The binder covered a patch of β-strands and neighbouring loops on a thioesterase domain-containing protein from Alphaproteobacteria, a surface where aromatic side chains lay among polar and charged ones.

Target sequence: MPYSDEGFIGLVGPFWQRPDGDSFRYAFMAEDKHHNRRGVVQGGMLMTFADRSLGMTCWYANGRQPQATVQLDVHFVDAVQIGEFVQAKCRVVRRTRSLVFMAADLVVGTRVVATAQGVWKTVKPKA

The starting design was a helical minibinder of 64 residues: DKKLKKLRKKLIKLARSKIKKTKNSPSQKEIILEYAQWHIDQFIEALKNGKVKESDAEKVEKKL

Here is the predicted structure of the unmutated complex.
């Protein structure tokens, strides 16, 4: 598989992907494990999904170079209920020599449930 | 081959069954199936190329 379900992503996933033009689109199904006590998806889950989706989009768009998240901002626009299928519509805002500025809408159908923006940095390869 | 075609059919049938049980709109169910089919097809191709084992099908089933 193109990416691993190990570690933290394995706990909160699965995260889905499909081709979308020259890139991928990402998604997850809201399940019971994602609930807060008020019965909606935890904000932290949406942040995790945004970070993963933007990070993967960035990675493919930036030559698959090693990278790190520098900043991620998320606005929680609408509640996500259990059973809803959340997609991330990611885009590259701008690439510089060492930074990539990213933005996304998280949607259920046409309903925007969150917006995200962030900055990724190219890092030195290990070894 | 016959094994890979049978496994693919089994996994697609499982995905359709799970999606049917969700409370999504018909258009959302079609979208979910597109994701599921892509993942199933990637797994079948990896099996064909020797990159994964048939026993890893249980991991794909859990993902669905």
């Amino acid at each position: 598989m193109p990416y691993s379900d190990e570690g933290f992503i394995g706990l909160v996933g699965p995260f889905w992907q499909r081709p979308d033009g020259d890139s991928f689109r990402y998604a997850f199904m809201a399940e019971d494990k994602h609930h807060n006590r008020r019965g909606v998806v935890q904000g932290g889950m949406l942040m995790t999904f945004a970070d993963r989706s933007l990070g993967m989009t960035c990675w493919y768009a930036n030559g698959r170079q090693p990278q790190a998240t520098v900043q991620l901002d998320v606005h929680f626009v609408d509640a996500v209920q259990i059973g809803e299928f959340v997609q991330a519509k990611c885009r590259v805002v701008r690439r510089t020599r060492s930074l990539v500025f990213m933005a996304a809408d998280l949607v259920v159908g046409t309903r925007v449930v969150a917006t995200a923006q962030g900055v990724w940095k190219t890092v030195k390869p290990k070894a | 081959d016959k094994k890979l075609k049978k496994l693919r059919k089994k996994l697609i049938k499982l995905a359709r069954s799970k999606i049917k049980k969700t409370k999504n709109s018909p258009s959302q169910k079609e979208i979910i199936l597109e994701y599921a089919q892509w993942h199933i097809d990637q797994f079948i191709e990896a099996l064909k190329n020797g990159k994964v084992k048939e026993s890893d099908a249980e991991k794909v089933e859990k993902k669905l």

All structures, and the effect of every swap, were computed predictions rather than measurements.

At the start, the binder's second helix lay against the strands, with its Tyr35 and Trp38 meeting a region that included the target's Trp16, Arg18, Phe24 and Phe85. The binder's C-terminal end also reached target Trp16.

## Mutant 1: I32F/Y35I

The model suggested that I32F/Y35I left affinity lower than before, so the starting design stayed. In the second helix, binder Ile32 had rested against target Phe85, while binder Tyr35 had touched target Trp16, Gln17, Arg18, Arg25, Tyr26, Ala27 and Phe85 and hydrogen-bonded to Gln87. The mutant could not be placed reliably, and the effects of adding one ring and removing another could not be separated.

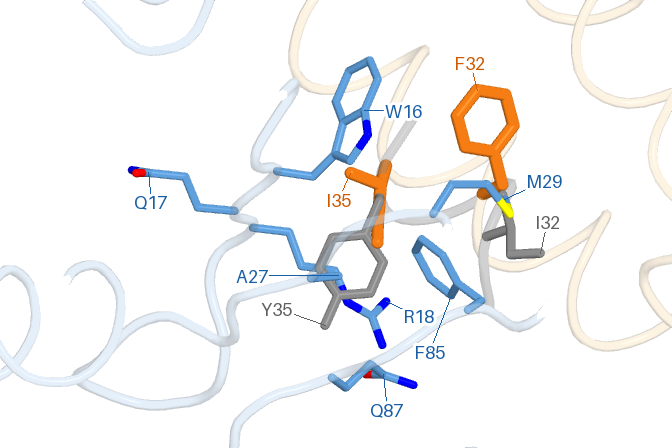
I32F/Y35I near target Trp16, Phe85 and Gln87, with old side chains gray, new ones orange and target residues blue. Here and below, any dashes link polar atoms that lie close in one sampled model; only those that persist from model to model count as bonds in the text.

## Mutant 2: N24Q

I'd call N24Q a winner for predicted binding, and it became the best design so far. This binder loop residue kept its hydrogen bond to the backbone of target Gly83 and now also touched target Met29. Glutamine's extra methylene probably gave the same amide more reach. Elsewhere, binder His39 and Gln42 gained contacts with target Pro2.

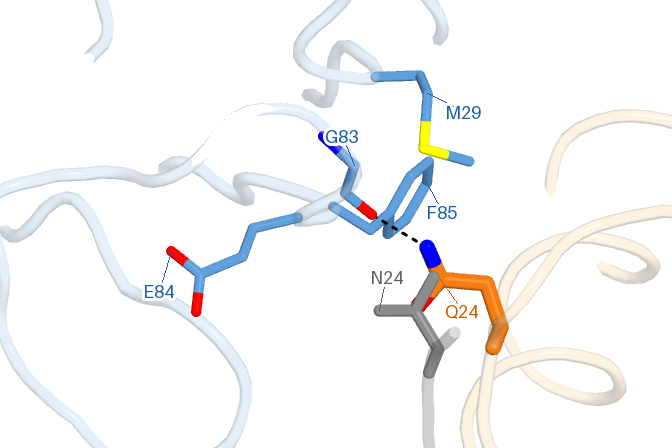
N24Q beside target Met29, Gly83, Glu84 and Phe85.

## Mutant 3: Y35L

From what the model said, Y35L likely diminished binding greatly, and it was dropped. No dependable bound arrangement emerged. Leucine is hydrophobic, but lacks the flat ring that had lain across the target's strands and the hydroxyl suited to bonding with target Gln87. Hydrophobicity alone was apparently insufficient here.

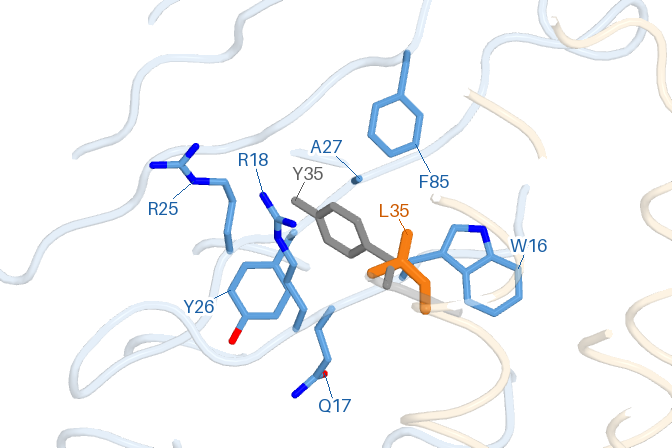
Y35L among target Trp16, Arg18, Ala27 and Phe85.

## Mutant 4: K20A

For the K20A mutant, predicted binding persisted about unchanged, and the swap was not kept. Neither lysine nor alanine at this site in the binder's first helix made lasting contact with the target, which probably explained the indifference.

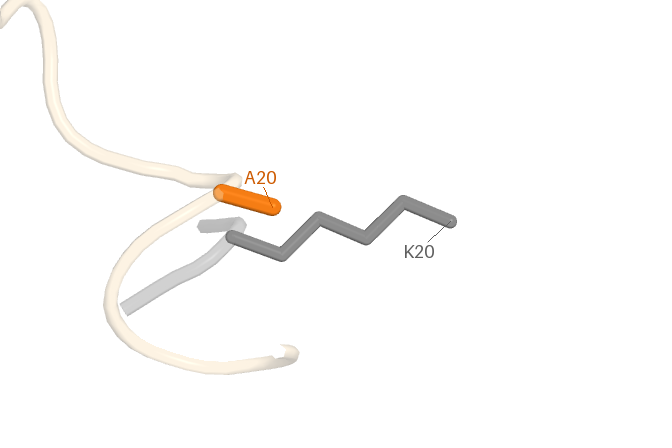
K20A, with no target residue near enough to be drawn.

## Mutant 5: E34R

Let's talk about E34R. It hurt predicted binding and was discarded. Glu34, in the binder's second helix, had formed a salt bridge with target Arg18. The new arginine still touched that residue but brought two positive charges together, a plausible penalty. Binder contacts with target Pro2 and Tyr3 were also lost.

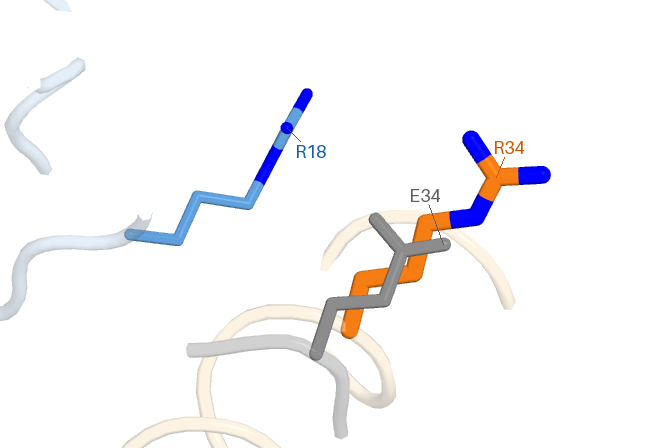
E34R next to target Arg18.

## Mutant 6: K59L

The model suggested that K59L left affinity about where it was, so lysine stayed. Both side chains leaned on target Ser4 from the binder's third helix, implying that this contact needed no charge. Target Trp16 gained binder Ile32 as a neighbour and lost binder Leu64.

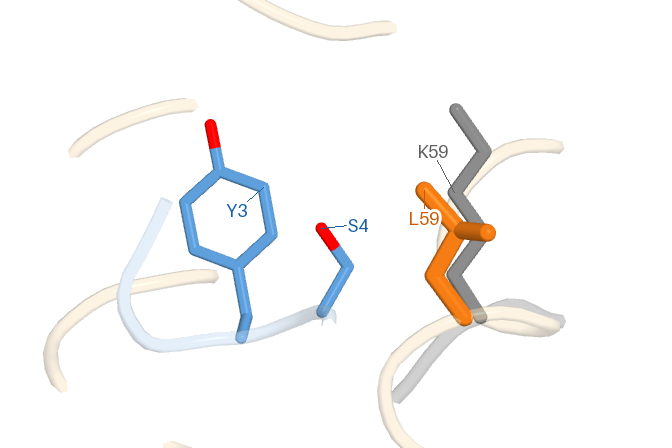
K59L beside target Tyr3 and Ser4.

## Mutant 7: K63A/L64A

I'd call K63A/L64A a loser for modelled binding, and it went no further. At the end of the third helix, binder Lys63 had touched target Tyr3, Pro14 and Trp16, with a salt bridge to Asp5 and a hydrogen bond to the Phe15 backbone. Alanine kept only the Trp16 contact. Binder Leu64 had also rested on that ring, which its replacement hardly reached. Shortening both side chains probably loosened this end of the interface.

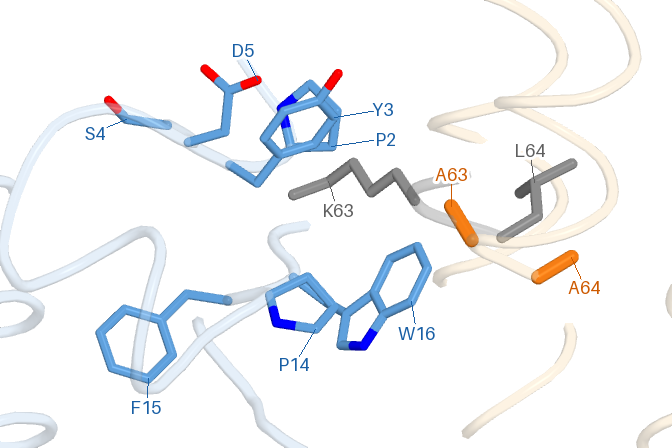
K63A/L64A with target Tyr3, Asp5, Pro14, Phe15 and Trp16.

## Mutant 8: Y35D/K63V

By the model's account, Y35D/K63V likely weakened binding severely, and it was rejected. The complex was too uncertain for new contacts to be read. Aspartate would put a charge where the binder's tyrosine ring had nestled, and valine could not replace lysine's salt bridge to target Asp5. Either swap may have contributed.

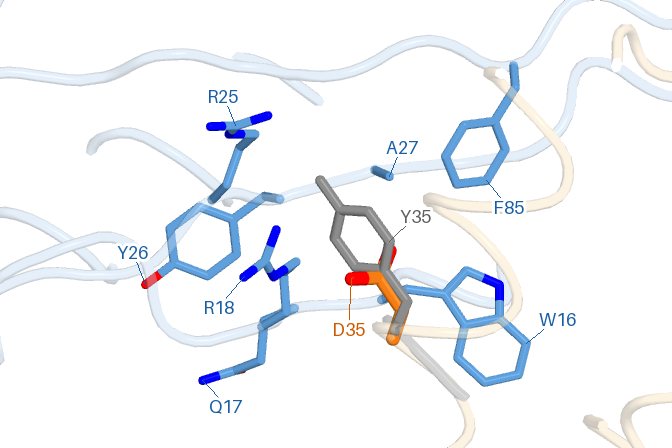
Y35D laid onto the earlier design's pose, near target Trp16, Arg18 and Phe85.

## Mutant 9: H39Q

For the H39Q mutant, computed binding held roughly steady, and histidine was retained. From the second helix, binder His39 had touched target Trp16 and hydrogen-bonded to the backbones of target Pro2 and Gln17. Glutamine still lay against Pro2 and Trp16 but bonded to the backbone of target Tyr3 instead, apparently an even exchange.

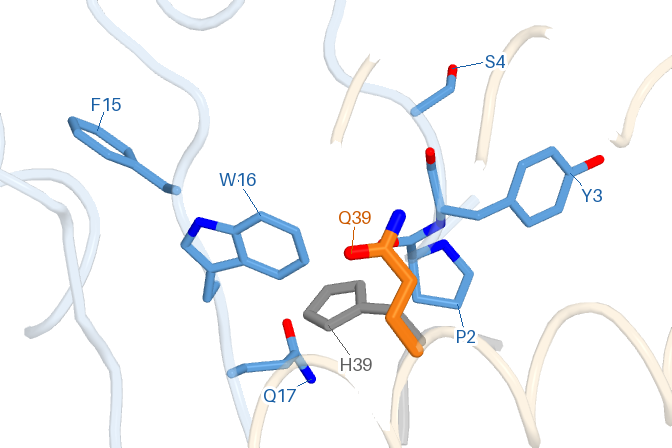
H39Q among target Pro2, Tyr3, Trp16 and Gln17.

## Mutant 10: A36K

Now consider A36K. It helped predicted binding and joined N24Q in the best design so far. Binder Ala36, in the second helix, had only grazed target Trp16, whereas lysine settled against it. Lysine's long hydrocarbon stem can cover an aromatic ring, so reach may have mattered more than charge. Binder Lys63 also gained a hydrogen bond to the backbone of target Pro2.

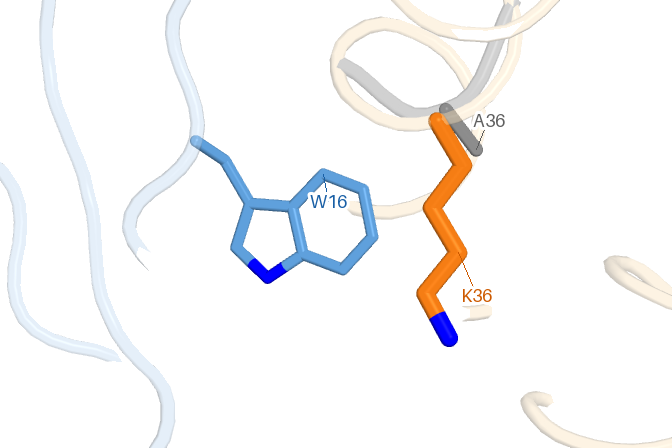
A36K beside target Trp16.

## Mutant 11: K36I/L64M

The model suggested that K36I/L64M left affinity much as it was, and neither swap was adopted. Isoleucine preserved the contact from binder position 36 to target Trp16, while methionine at the binder's terminus only brushed that ring, which leucine had met more fully. This fitted a mainly nonpolar role for position 36, although the swaps could have offset each other.

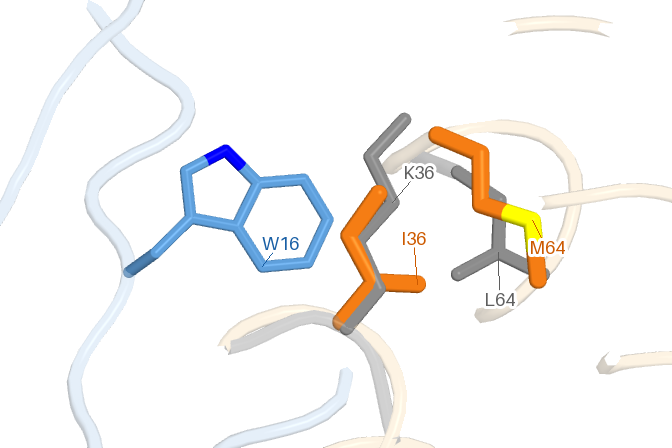
K36I/L64M with target Trp16.

## Mutant 12: W38L/V52I

I'd call W38L/V52I a heavy loser for predicted binding, and it was set aside. Trp38, in the binder's second helix, had spanned target Pro2, Gln17, Arg18, Pro19 and Phe24, but leucine reached only Arg18. In a binder loop, Val52 had touched target Tyr3, a contact that isoleucine did not sustain. Binder Tyr35 also lost target Arg25 and Tyr26. Removing the broad indole was a plausible cause, though it was not tested alone.

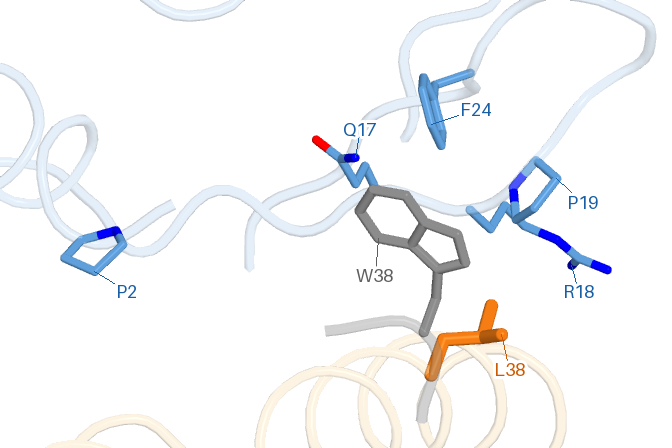
W38L with target Pro2, Gln17, Arg18, Pro19 and Phe24.

## Mutant 13: E34K

From what the model said, E34K likely had little effect on binding, and glutamate stayed. The salt bridge to target Arg18 disappeared, and the binder's new lysine scarcely met that residue. The bridge therefore seemed dispensable. E34R may have suffered from holding its positive charge close to Arg18, although it was made in an earlier design.

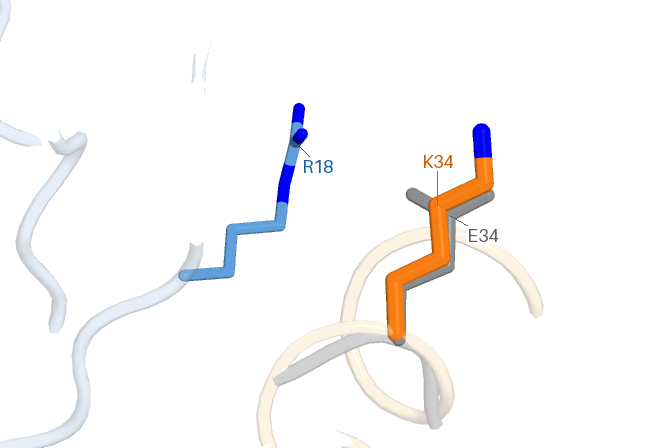
E34K next to target Arg18.

## Mutant 14: Y35S/H39Y

For the Y35S/H39Y mutant, predicted binding deteriorated sharply, and the pair was abandoned. No trustworthy placement on the target was found. Serine was presumably too small to replace binder Tyr35, and a tyrosine one helical turn along did not compensate. It may even have crowded target Pro2, Tyr3 and Trp16, which binder His39 had contacted.

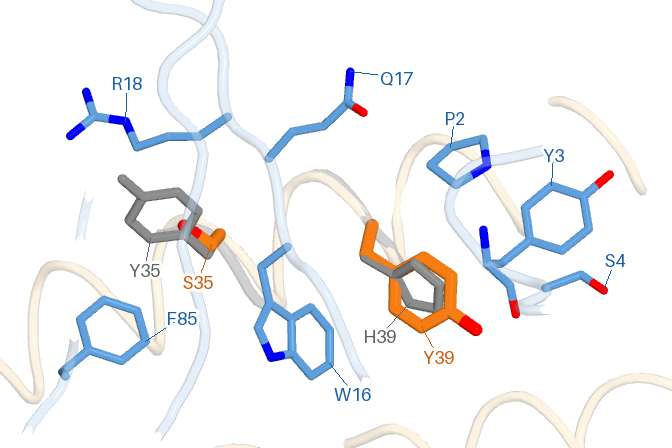
Y35S/H39Y laid onto the earlier design's pose, near target Pro2, Tyr3, Trp16 and Phe85.

## Mutant 15: I31M/F43D

Let's turn to I31M/F43D. It hurt modelled binding and was not carried forward. Within the binder's second helix, methionine made fuller contact with target Phe85 and Gln87 than Ile31 had, but aspartate gave up Phe43's contact with target Tyr3. Binder Val52 lost Tyr3 too. Replacing a ring with a small charged group probably outweighed any benefit from methionine.

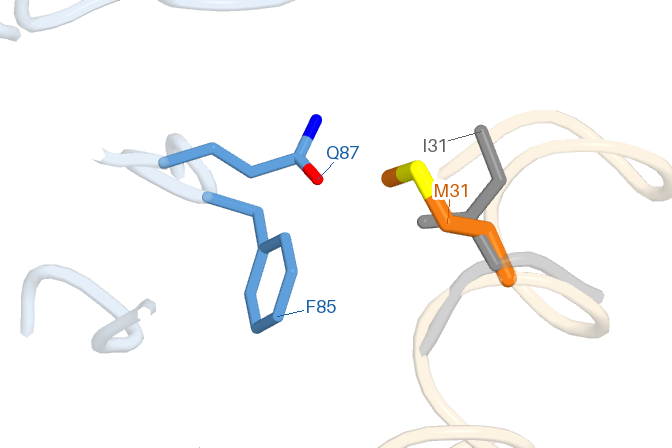
I31M beside target Phe85 and Gln87.

## Mutant 16: K36P/K63Q

The model suggested that K36P/K63Q left affinity lower than before, so both lysines stayed. Binder Pro36 still touched target Trp16, but proline lacks a backbone amide hydrogen and may have distorted the second helix. Binder Gln63 exchanged lysine's contacts, including the salt bridge to target Asp5, for target Tyr3 and Ser4. Binder Phe43 and Val52 both lost Tyr3.

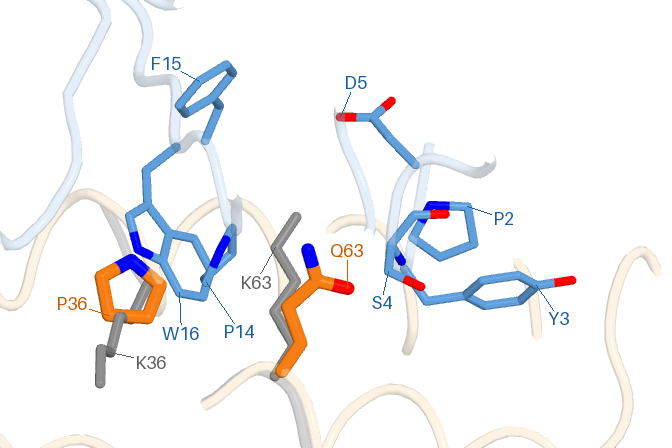
K36P/K63Q with target Tyr3, Ser4, Asp5 and Trp16.

## Mutant 17: H39A/K63Q

I'd call H39A/K63Q a winner for predicted binding, and both swaps entered the best design so far. Binder Ala39 kept touching target Trp16 but surrendered histidine's hydrogen bonds to the backbones of target Pro2 and Tyr3. Binder Gln63 bonded to both, while the salt bridge to target Asp5 was lost. Binder Gln42 gained target Met1 and Tyr3, and binder Lys59 also met Tyr3.

The smaller alanine may have let the target's N-terminus settle differently against the helices. Neither swap was tested alone, and the contrast with K36P/K63Q showed how much the accompanying swap mattered.

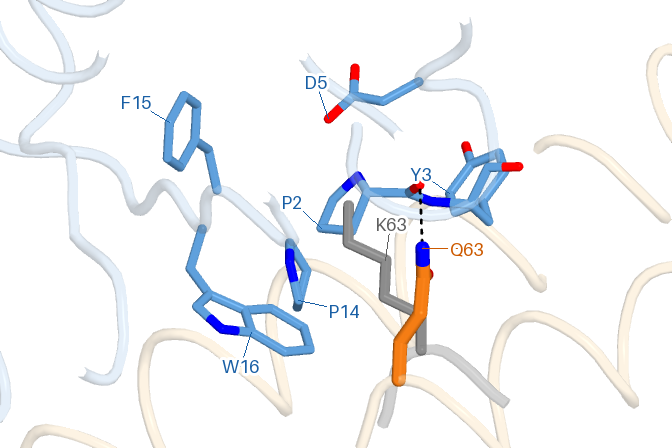
K63Q with target Pro2, Tyr3, Asp5 and Pro14.

## Mutant 18: Q24H/K36M

According to the model, Q24H/K36M likely diminished binding, and it was dropped. In the binder's loop, histidine kept the hydrogen bond to the backbone of target Gly83 and added contacts with target Glu84 and Phe85. Binder Met36 lay against target Trp16 as lysine had. These contacts did not explain the decline.

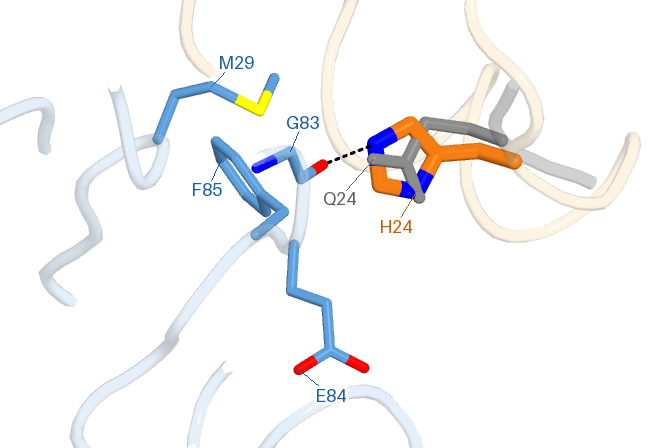
Q24H beside target Met29, Gly83, Glu84 and Phe85.

## Mutant 19: R16E/W38Y

For the R16E/W38Y mutant, predicted binding remained about the same, and the pair was not kept. Binder position 16, in the first helix, had no persistent target contact with either charge. Binder Tyr38 preserved tryptophan's contacts with target Gln17, Arg18, Pro19 and Phe24 and added Met1, suggesting that another aromatic ring could serve here.

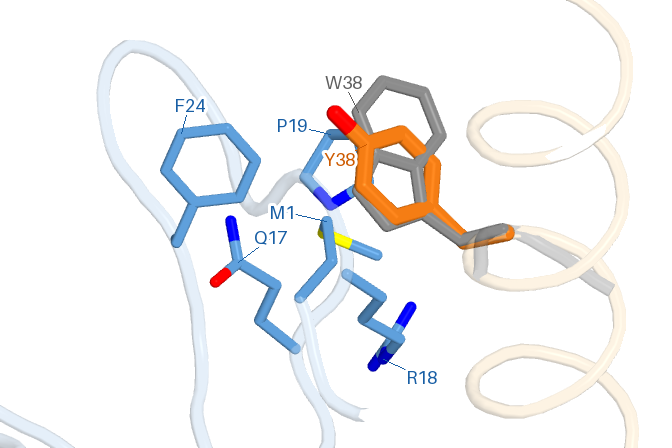
W38Y with target Met1, Gln17, Arg18, Pro19 and Phe24.

## The final design and the target's preferences

The best design overall was mutant 17, which carried N24Q/A36K/H39A/K63Q. Its interface was confidently modelled, and its predicted binding was far better than at the start.

Final sequence: DKKLKKLRKKLIKLARSKIKKTKQSPSQKEIILEYKQWAIDQFIEALKNGKVKESDAEKVEKQL

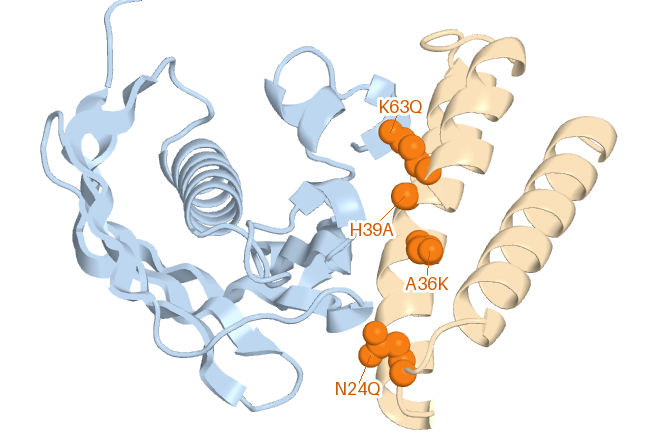
The whole final complex, with the target pale blue, the binder pale orange and the side chains that differ from the start as orange spheres.

The predictions favored a binder helix presenting two aromatic side chains to the target's strands: tyrosine at position 35, reaching target Gln87, and tryptophan or tyrosine at 38, covering target Pro19 and Phe24. Around these, they favored glutamine at binder position 24 for the backbone of target Gly83, and enough hydrocarbon to meet target Trp16, as binder Lys36 and Leu64 supplied. At the target's N-terminus, they preferred a small binder residue at 39 paired with glutamine at 63, with binder Phe43 and Val52 against target Tyr3.

Binder positions 16 and 20 appeared tolerant, and neither salt bridge seemed essential. The predictions argued most directly against replacing binder Tyr35 or placing an arginine close to target Arg18. On the less certain evidence of paired swaps, they also discouraged leucine at binder position 38, aspartate at 43, proline at 36, His24 together with Met36, and trimming both of the last two residues to alanine.